Client: My target is a cupin domain-containing protein from Arthrobacter, possibly just one domain of it. Where does my 94-residue minibinder sit?

Target: MSVKTAEWFSAPGLELEHQPIPAADVLAGNPGTAIRELEPLDGASVGIWEMTPGTATDTEAEEVFVVLSGKARIEFLDTGDFLDIAAGDVVRLRAGQRTAWTVTQTLRTVYFASE

Starting binder: SREESIRTWLRLADEAAERGELEQAANVYGYLAEMVGGDPERMRALLDRHVEAHREAGSEETAREQLEEAYERAEDDPAVQELIGEVLEEFLSQ

Structure prediction before any mutation:
């Protein structure tokens, strides 16, 4: 949504179209993802990202995200550490981190990512 | 802990394989192989299970793609990259 001088919309109410996560990345379930890209900010990608229940691996970008809704666990391959995340949490990920995301309630985030 | 996570995922992969969910089991074996990359005997055993699960599923092309991607991801770890390369060479020679 837009106004004359600014862009605006309600992120929690935004309808998103999901794509299946490639089978090669899925460890459990049949998760999918959806993304709504916004205009980049000084080279940073900005948008809304959503993942449905299941477990999938990923290689992370340099990013910060805020959880709008849902519940998930992020496991980090190199350390064995994990984060349990829910609405209101702010998370910083570093480029190249190998992770496994286990989503138990559809997770929706606002992200800011370089590159 | 890392060892606890490995044991849990290994059990889940073995159970998935027993149920005939072979590609999902293969994905977990591959994930675990990278997790234990500092232990070449464990890593090789898991890579062998990864490949075998794909062969049983008839998904050999997926195995090749996953091994190639793992090889590329290991570029900063020569010992791990060499091990993956050996598995890939053996796989392609069959």
């Amino acid at each position: 949504m837009s106004v004359k001088t600014a862009e605006w919309f309600s992120a929690p109410g935004l309808e998103l179209e999901h794509q299946p996560i490639p089978a090669a990345d899925v460890l459990a379930g049949n998760p999918g993802t959806a993304i709504r890209e916004l205009e980049p900010l000084d080279g940073a990608s900005v948008g809304i990202w959503e993942m449905t229940p299941g477990t999938a691996t990923d290689t992370e970008a340099e990013e910060v995200f805020v959880v709008l809704s849902g519940k998930a666990r992020i496991e980090f391959l190199d350390t064995g550490d994990f984060l349990d995340i829910a609405a209101g949490d702010v998370v910083r990920l570093r480029a190249g981190q190998r992770t496994a995301w286990t989503v138990t309630q559809t997770l929706r985030t606002v992200y800011f990512a370089s590159e | 802990s890392r060892e606890e996570s490995i044991r849990t995922w290994l059990r889940l992969a073995d159970e998935a394989a027993e149920r005939g969910e072979l590609e999902q089991a293969a994905n977990v074996y591959g994930y675990l192989a990278e997790m234990v990359g500092g232990d070449p005997e464990r890593m090789r055993a898991l890579l062998d299970r990864h490949v075998e699960a794909h062969r049983e599923a008839g998904s050999e092309e997926t195995a090749r793609e996953q091994l190639e991607e793992a090889y590329e991801r290991a570029e900063d770890d020569p010992a791990v990259q060499e091990l993956i390369g050996e598995v890939l060479e053996e796989f392609l020679s069959q």

Consultant: It covers the target's helix and loop from A23 to N30, plus a strand-and-loop surface including T57, E75 to G80, and R98 to A100. All structures and binding outcomes here are predictions from a modeled interface, not measurements.

Client: Is the binder's M35W variant predicted to bind worse?

Consultant: Yes, worse. Tryptophan rests on target L77 as methionine does, but hydrogen bonds from binder R2 to the target's D78 backbone and binder S5 to target E75 disappear. The bulky ring may shift the fit.

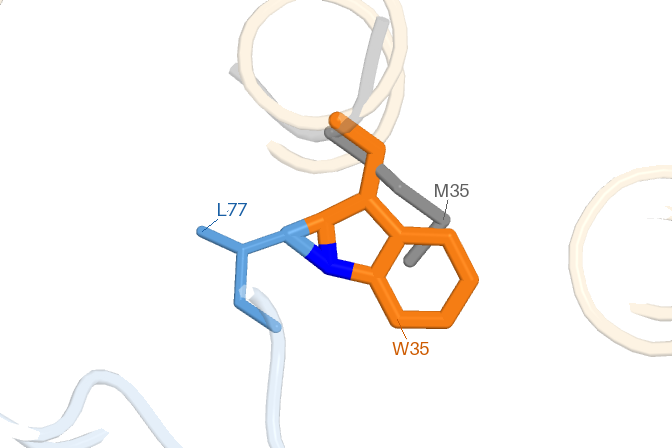
M35W beside target L77, with the old side chain gray, the new one orange and target residues blue. Only one of the repeated predictions is pictured each time, with dashes for its possible hydrogen bonds; the description keeps to bonds found in a majority of the models.

Client: How would you classify the effect of Q24E/N27V on binding?

Consultant: A large predicted decrease, with no reliable placement. In the starting design, binder Q24 hydrogen-bonds to the target's G29 backbone, and binder N27 to the backbone of target A23 and V26. Neither new side chain can donate such bonds, though their effects can't be separated.

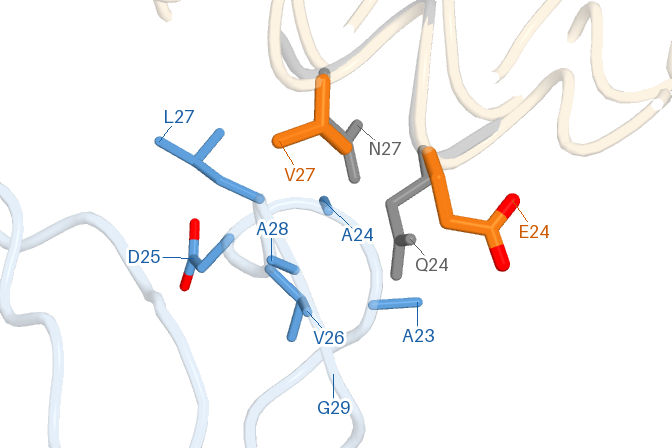
Q24E/N27V laid onto the earlier pose, along target A23 to G29.

Client: W9Y/Q24F/E34Q/Q66V: keep or toss?

Consultant: Toss; predicted binding is far worse, and the pose is uncertain. Binder W9 normally lies against target L27 and T55 and bonds to E75. Phenylalanine and valine also remove the amides that bond to the target's G29 and A24 backbone, but no single change can be blamed.

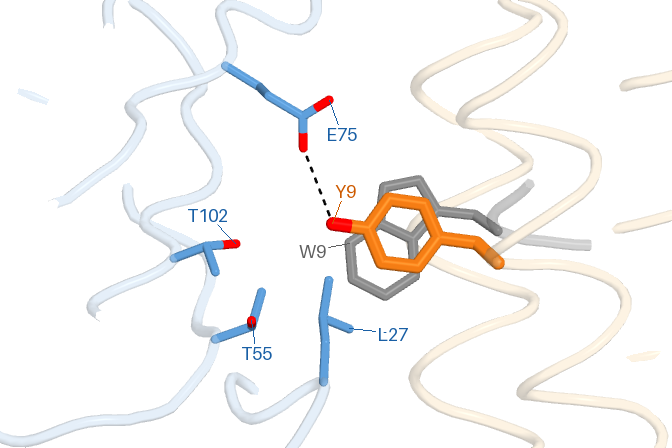
W9Y near target L27, T55 and E75.

Client: Does M35Y/R73S raise binding?

Consultant: It doesn't; predicted binding is about flat. Tyrosine keeps the contact with target L77 and adds G80, while binder R2 gains a bond to the target's T79 backbone. Serine removes a positive charge beside target R98, but also the packing there, so gains and losses may cancel.

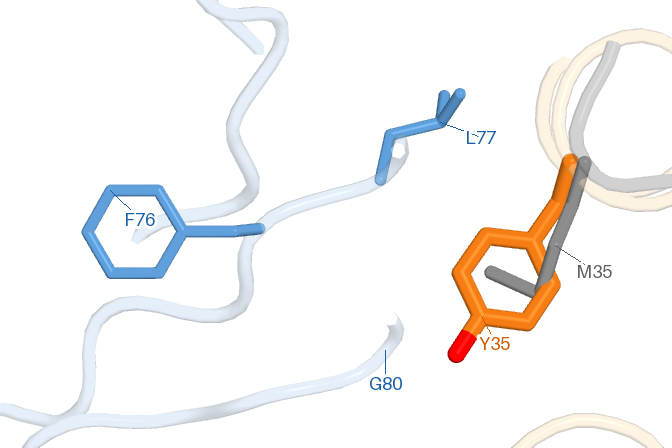
M35Y with target F76, L77 and G80.

Client: Will R2V/N27D bind worse?

Consultant: Yes, far worse by prediction, with no dependable pose. Binder R2 ordinarily bonds to the backbone of target L77 and D78, which valine's side chain cannot do. Aspartate keeps the shape of binder N27 but loses its hydrogen-bond donor.

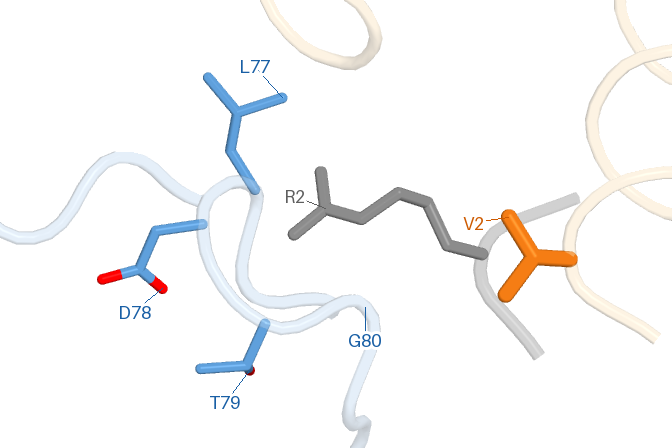
R2V laid onto the earlier pose, beside target L77 to G80.

Client: Is binding increased, decreased or unchanged with Q66T?

Consultant: Essentially unchanged in the model. Glutamine touches target A24 and bonds to its backbone, whereas the shorter threonine only grazes it. That bond seems dispensable.

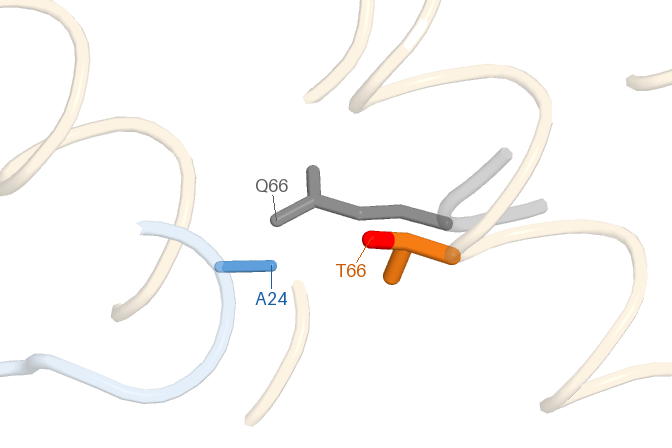
Q66T next to target A24.

Client: Keep or toss R2Y/Y31Q/E34R/R73Q?

Consultant: Toss; modeled binding falls sharply, and no clear pose emerges. The candidate gives up binder R2's backbone bonds and binder Y31's ring, which nestles among target L27, T57, L77 and A100. It also puts a positive charge near target R98. Any of these could contribute.

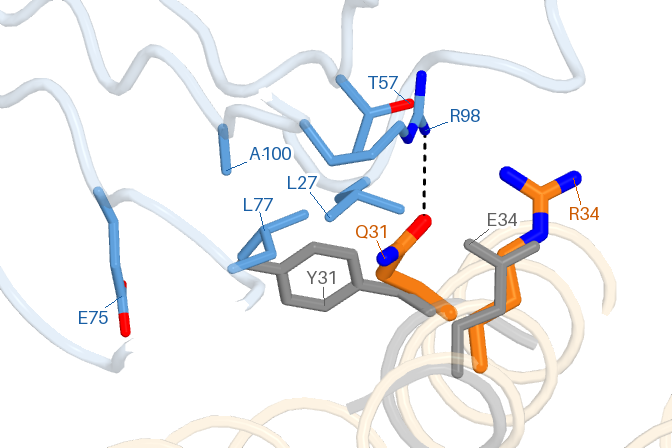
Y31Q/E34R with target L27, T57, L77, R98 and A100.

Client: Say whether R2E/V28T/Y31H/H50L raises binding.

Consultant: It doesn't; predicted binding drops steeply, with no trustworthy placement. Binder V28 and Y31 both cover target L27, and their more polar replacements may suit it poorly. R2's donor group goes too, while binder H50 has no lasting target contact to lose.

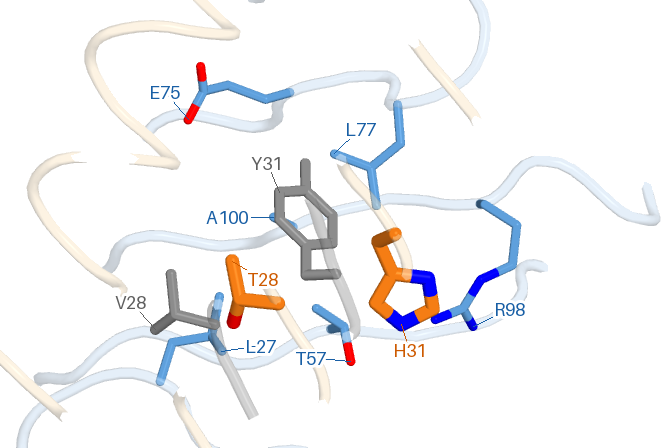
V28T/Y31H with target L27, T57, L77 and A100.

Client: Is E34G going to bind worse?

Consultant: Yes, it is predicted to. Binder E34 only brushes target L77 and R98, but glycine may loosen its helix. Binder Y31 gains a bond to target E75 yet leaves T57, and binder R2 loses its bond to target D78.

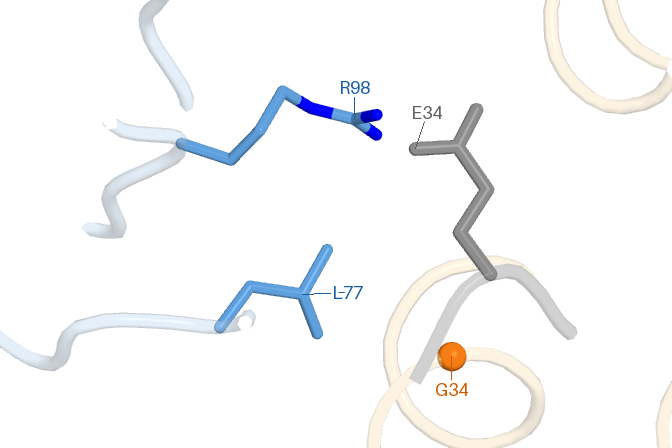
E34G near target L77 and R98.

Client: How do you classify N27D/M35A?

Consultant: As a large predicted decrease, without a settled pose. Aspartate would face the backbone of target A23 and V26 with no hydrogen to offer, and alanine offers target L77 much less surface than methionine.

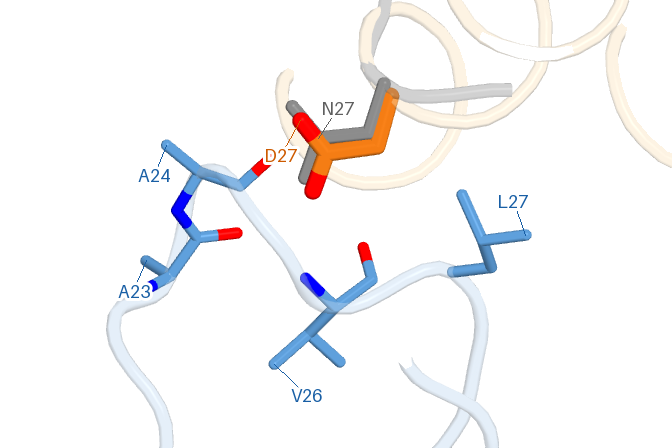
N27D laid onto the earlier pose, with target A23, A24, V26 and L27.

Client: Y31W: keep or toss?

Consultant: Keep; predicted binding improves, making this the current lead. Tryptophan retains tyrosine's contacts with target L27, T57, L77 and A100 and extends to R98 and T99. The broader ring probably fills this largely nonpolar patch better.

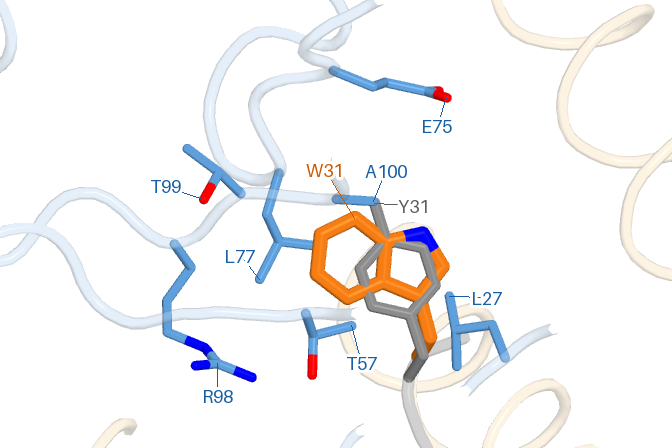
Y31W among target L27, T57, L77, R98, T99 and A100.

Client: Does adding Q24E/N27D/E34P/Q66E raise binding?

Consultant: It doesn't; the prediction is far below the current lead, and the pose is unresolved. Amides that bond to the target's backbone at A23, A24, V26 and G29 become acids, close to target D25. Proline may also distort the binder's second helix beside target L77.

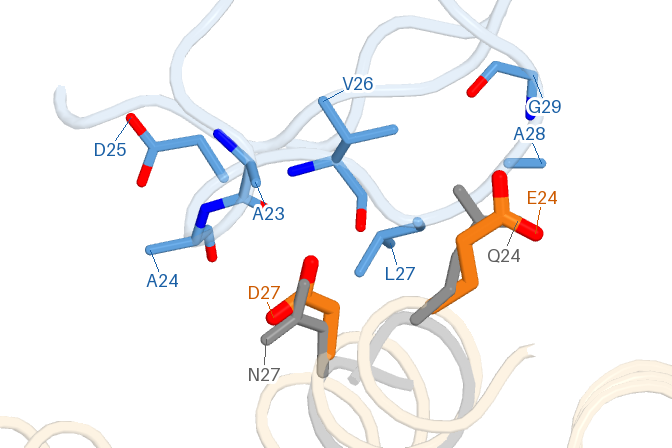
Q24E/N27D laid onto the earlier pose, along target A23 to G29.

Client: Would W9Y/Q24K bind worse than the current lead?

Consultant: No, it is predicted to bind far better and becomes the current lead. Tyrosine gives up packing on target L27 and T55 but lies against E75, keeping a hydrogen bond to it. Lysine leaves target L27 and A28, keeps the G29 backbone bond and adds one to N30. Binder L12 also meets target A28. The gain belongs to the pair, since neither change appears alone.

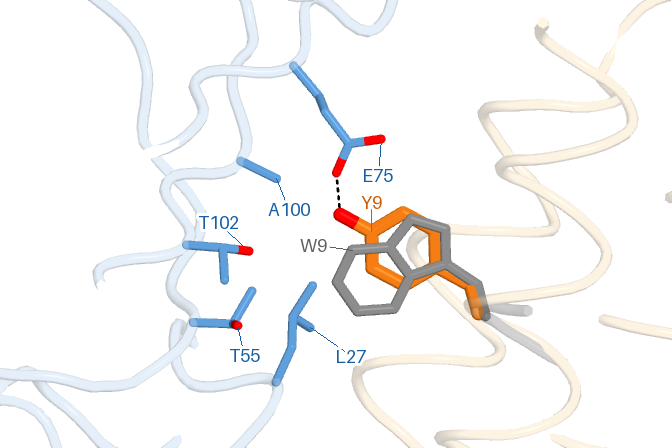
W9Y with target L27, T55, E75 and A100.

Client: Classify the effect of S5T/E34S.

Consultant: Predicted binding is decreased. Threonine loses serine's hydrogen bond to target E75. Serine at binder position 34 still touches target L77 but loses the salt bridge that E34 makes with target R98 in the current lead. Binder R2's bond to target D78 also goes.

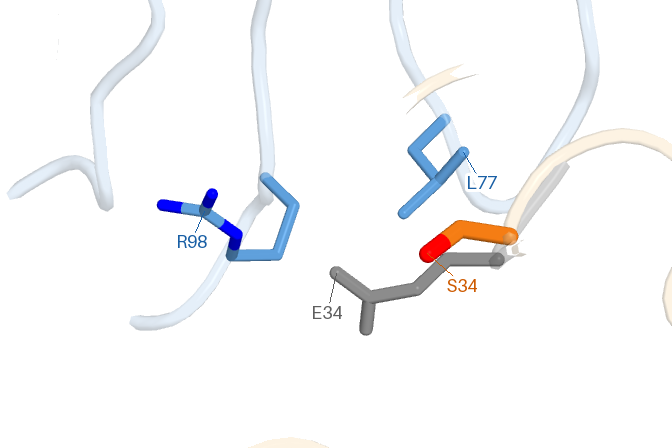
E34S beside target L77 and R98.

Client: And R2E, keep or toss?

Consultant: Toss; predicted binding is far worse. Arginine bonds to the backbone of target L77 and D78, whereas glutamate makes no sustained contact. Backbone carbonyls and the acidic target D78 likely favor a positively charged donor here.

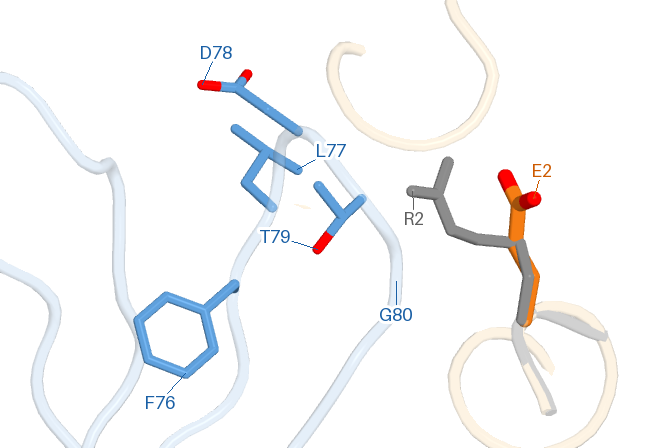
R2E beside target F76 to G80.

Client: Say whether R11E/E23M/V28L/E82A raises binding.

Consultant: It does in the model, so all four changes enter the current lead. Binder M23 rests on target A23, where glutamate had no stable contact, and binder L28 takes over valine's contact with target L27. Binder positions 11 and 82 stay clear of the target. The improvement comes despite binder L12 leaving target A28 and binder K24 losing its bond to target N30.

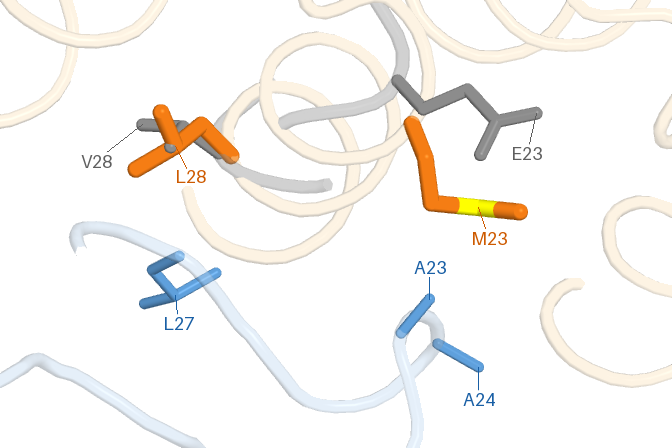
E23M/V28L with target A23, A24 and L27.

Client: Is the reversal L28V going to bind worse?

Consultant: No, about equally by prediction, so the current lead keeps leucine. Either side chain covers target L27, and binder L12 regains target A28. The previous gain therefore probably comes from the other changes, with M23 a plausible but unproven source.

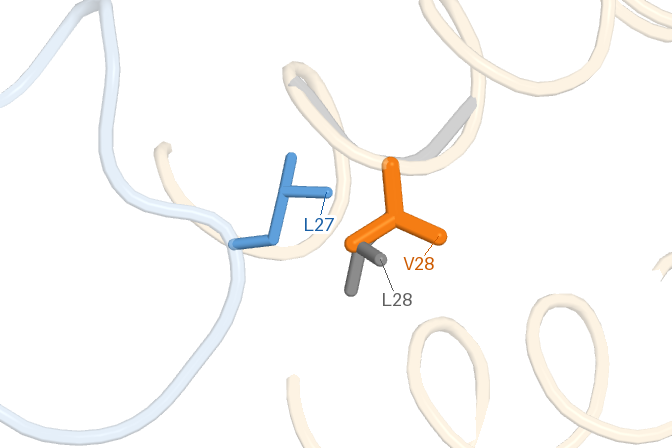
L28V against target L27.

Client: How would you classify N27D/L28P?

Consultant: Greatly decreased in the prediction, with no convincing pose. Binder N27's donor to the target backbone is lost again, and proline probably disrupts the helix where binder L28 meets target L27.

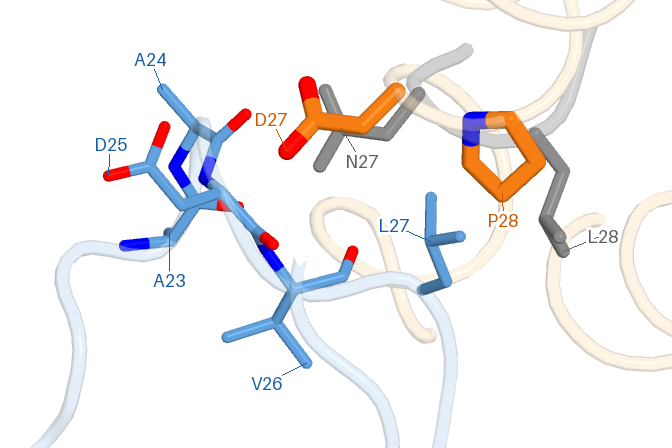
N27D/L28P laid onto the earlier pose, along target A23 to L27.

Client: R2E/K24Q: keep or toss?

Consultant: Toss; predicted binding worsens. Glutamate loses arginine's bond to the target's L77 backbone. Glutamine trades lysine's contacts with target A28 and G29 for packing and a backbone bond at target L27, which binder Y9 now touches too. R2E is the likelier cause, given its effect alone.

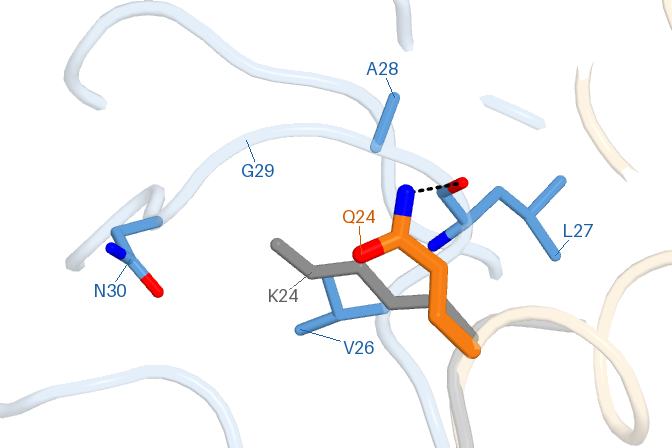
K24Q along target V26 to N30.

Client: Which design comes out best overall?

Consultant: The one carrying W9Y/R11E/E23M/Q24K/V28L/Y31W/E82A. It is predicted to bind far better than the start, with a confidently modeled interface.

Final binder: SREESIRTYLELADEAAERGELMKAANLYGWLAEMVGGDPERMRALLDRHVEAHREAGSEETAREQLEEAYERAEDDPAVQALIGEVLEEFLSQ

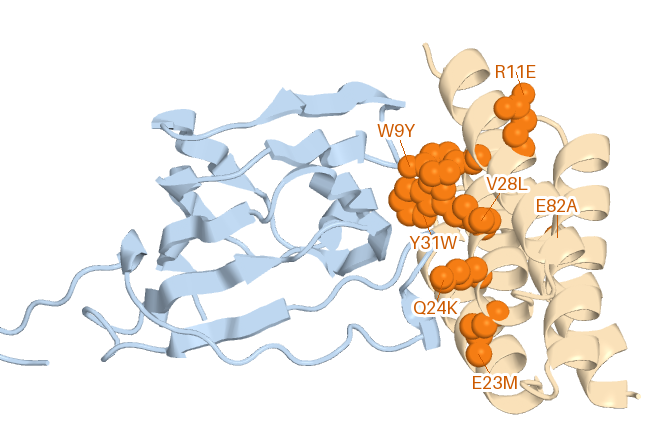
The final complex, with the target pale blue, the binder pale orange and side chains that differ from the start as orange spheres.

Client: So what does this target want from a binder?

Consultant: The predictions favor a nonpolar center ringed by hydrogen-bond donors. At the center, binder position 31 does best with tryptophan, spanning target L27, T57, L77, T99 and A100. Beside it, leucine or valine at binder position 28 covers target L27, and binder M35 and E34 rest on target L77.

Around the rim, they favor binder R2 for the target's L77 backbone, binder S5 and Y9 for target E75, binder K24 for the target's G29 backbone, and binder N27 for the backbone of target A23 and V26. Binder M23 may help against target A23, while position 66 tolerates threonine. The evidence for R2 and W31 includes single changes; N27 is only ever replaced alongside other residues, though always with a large predicted loss.

The predictions argue against acids at binder positions 2, 24 and 27, smaller polar residues at 31, tryptophan at 35, and glycine or proline at the tested positions in the second helix.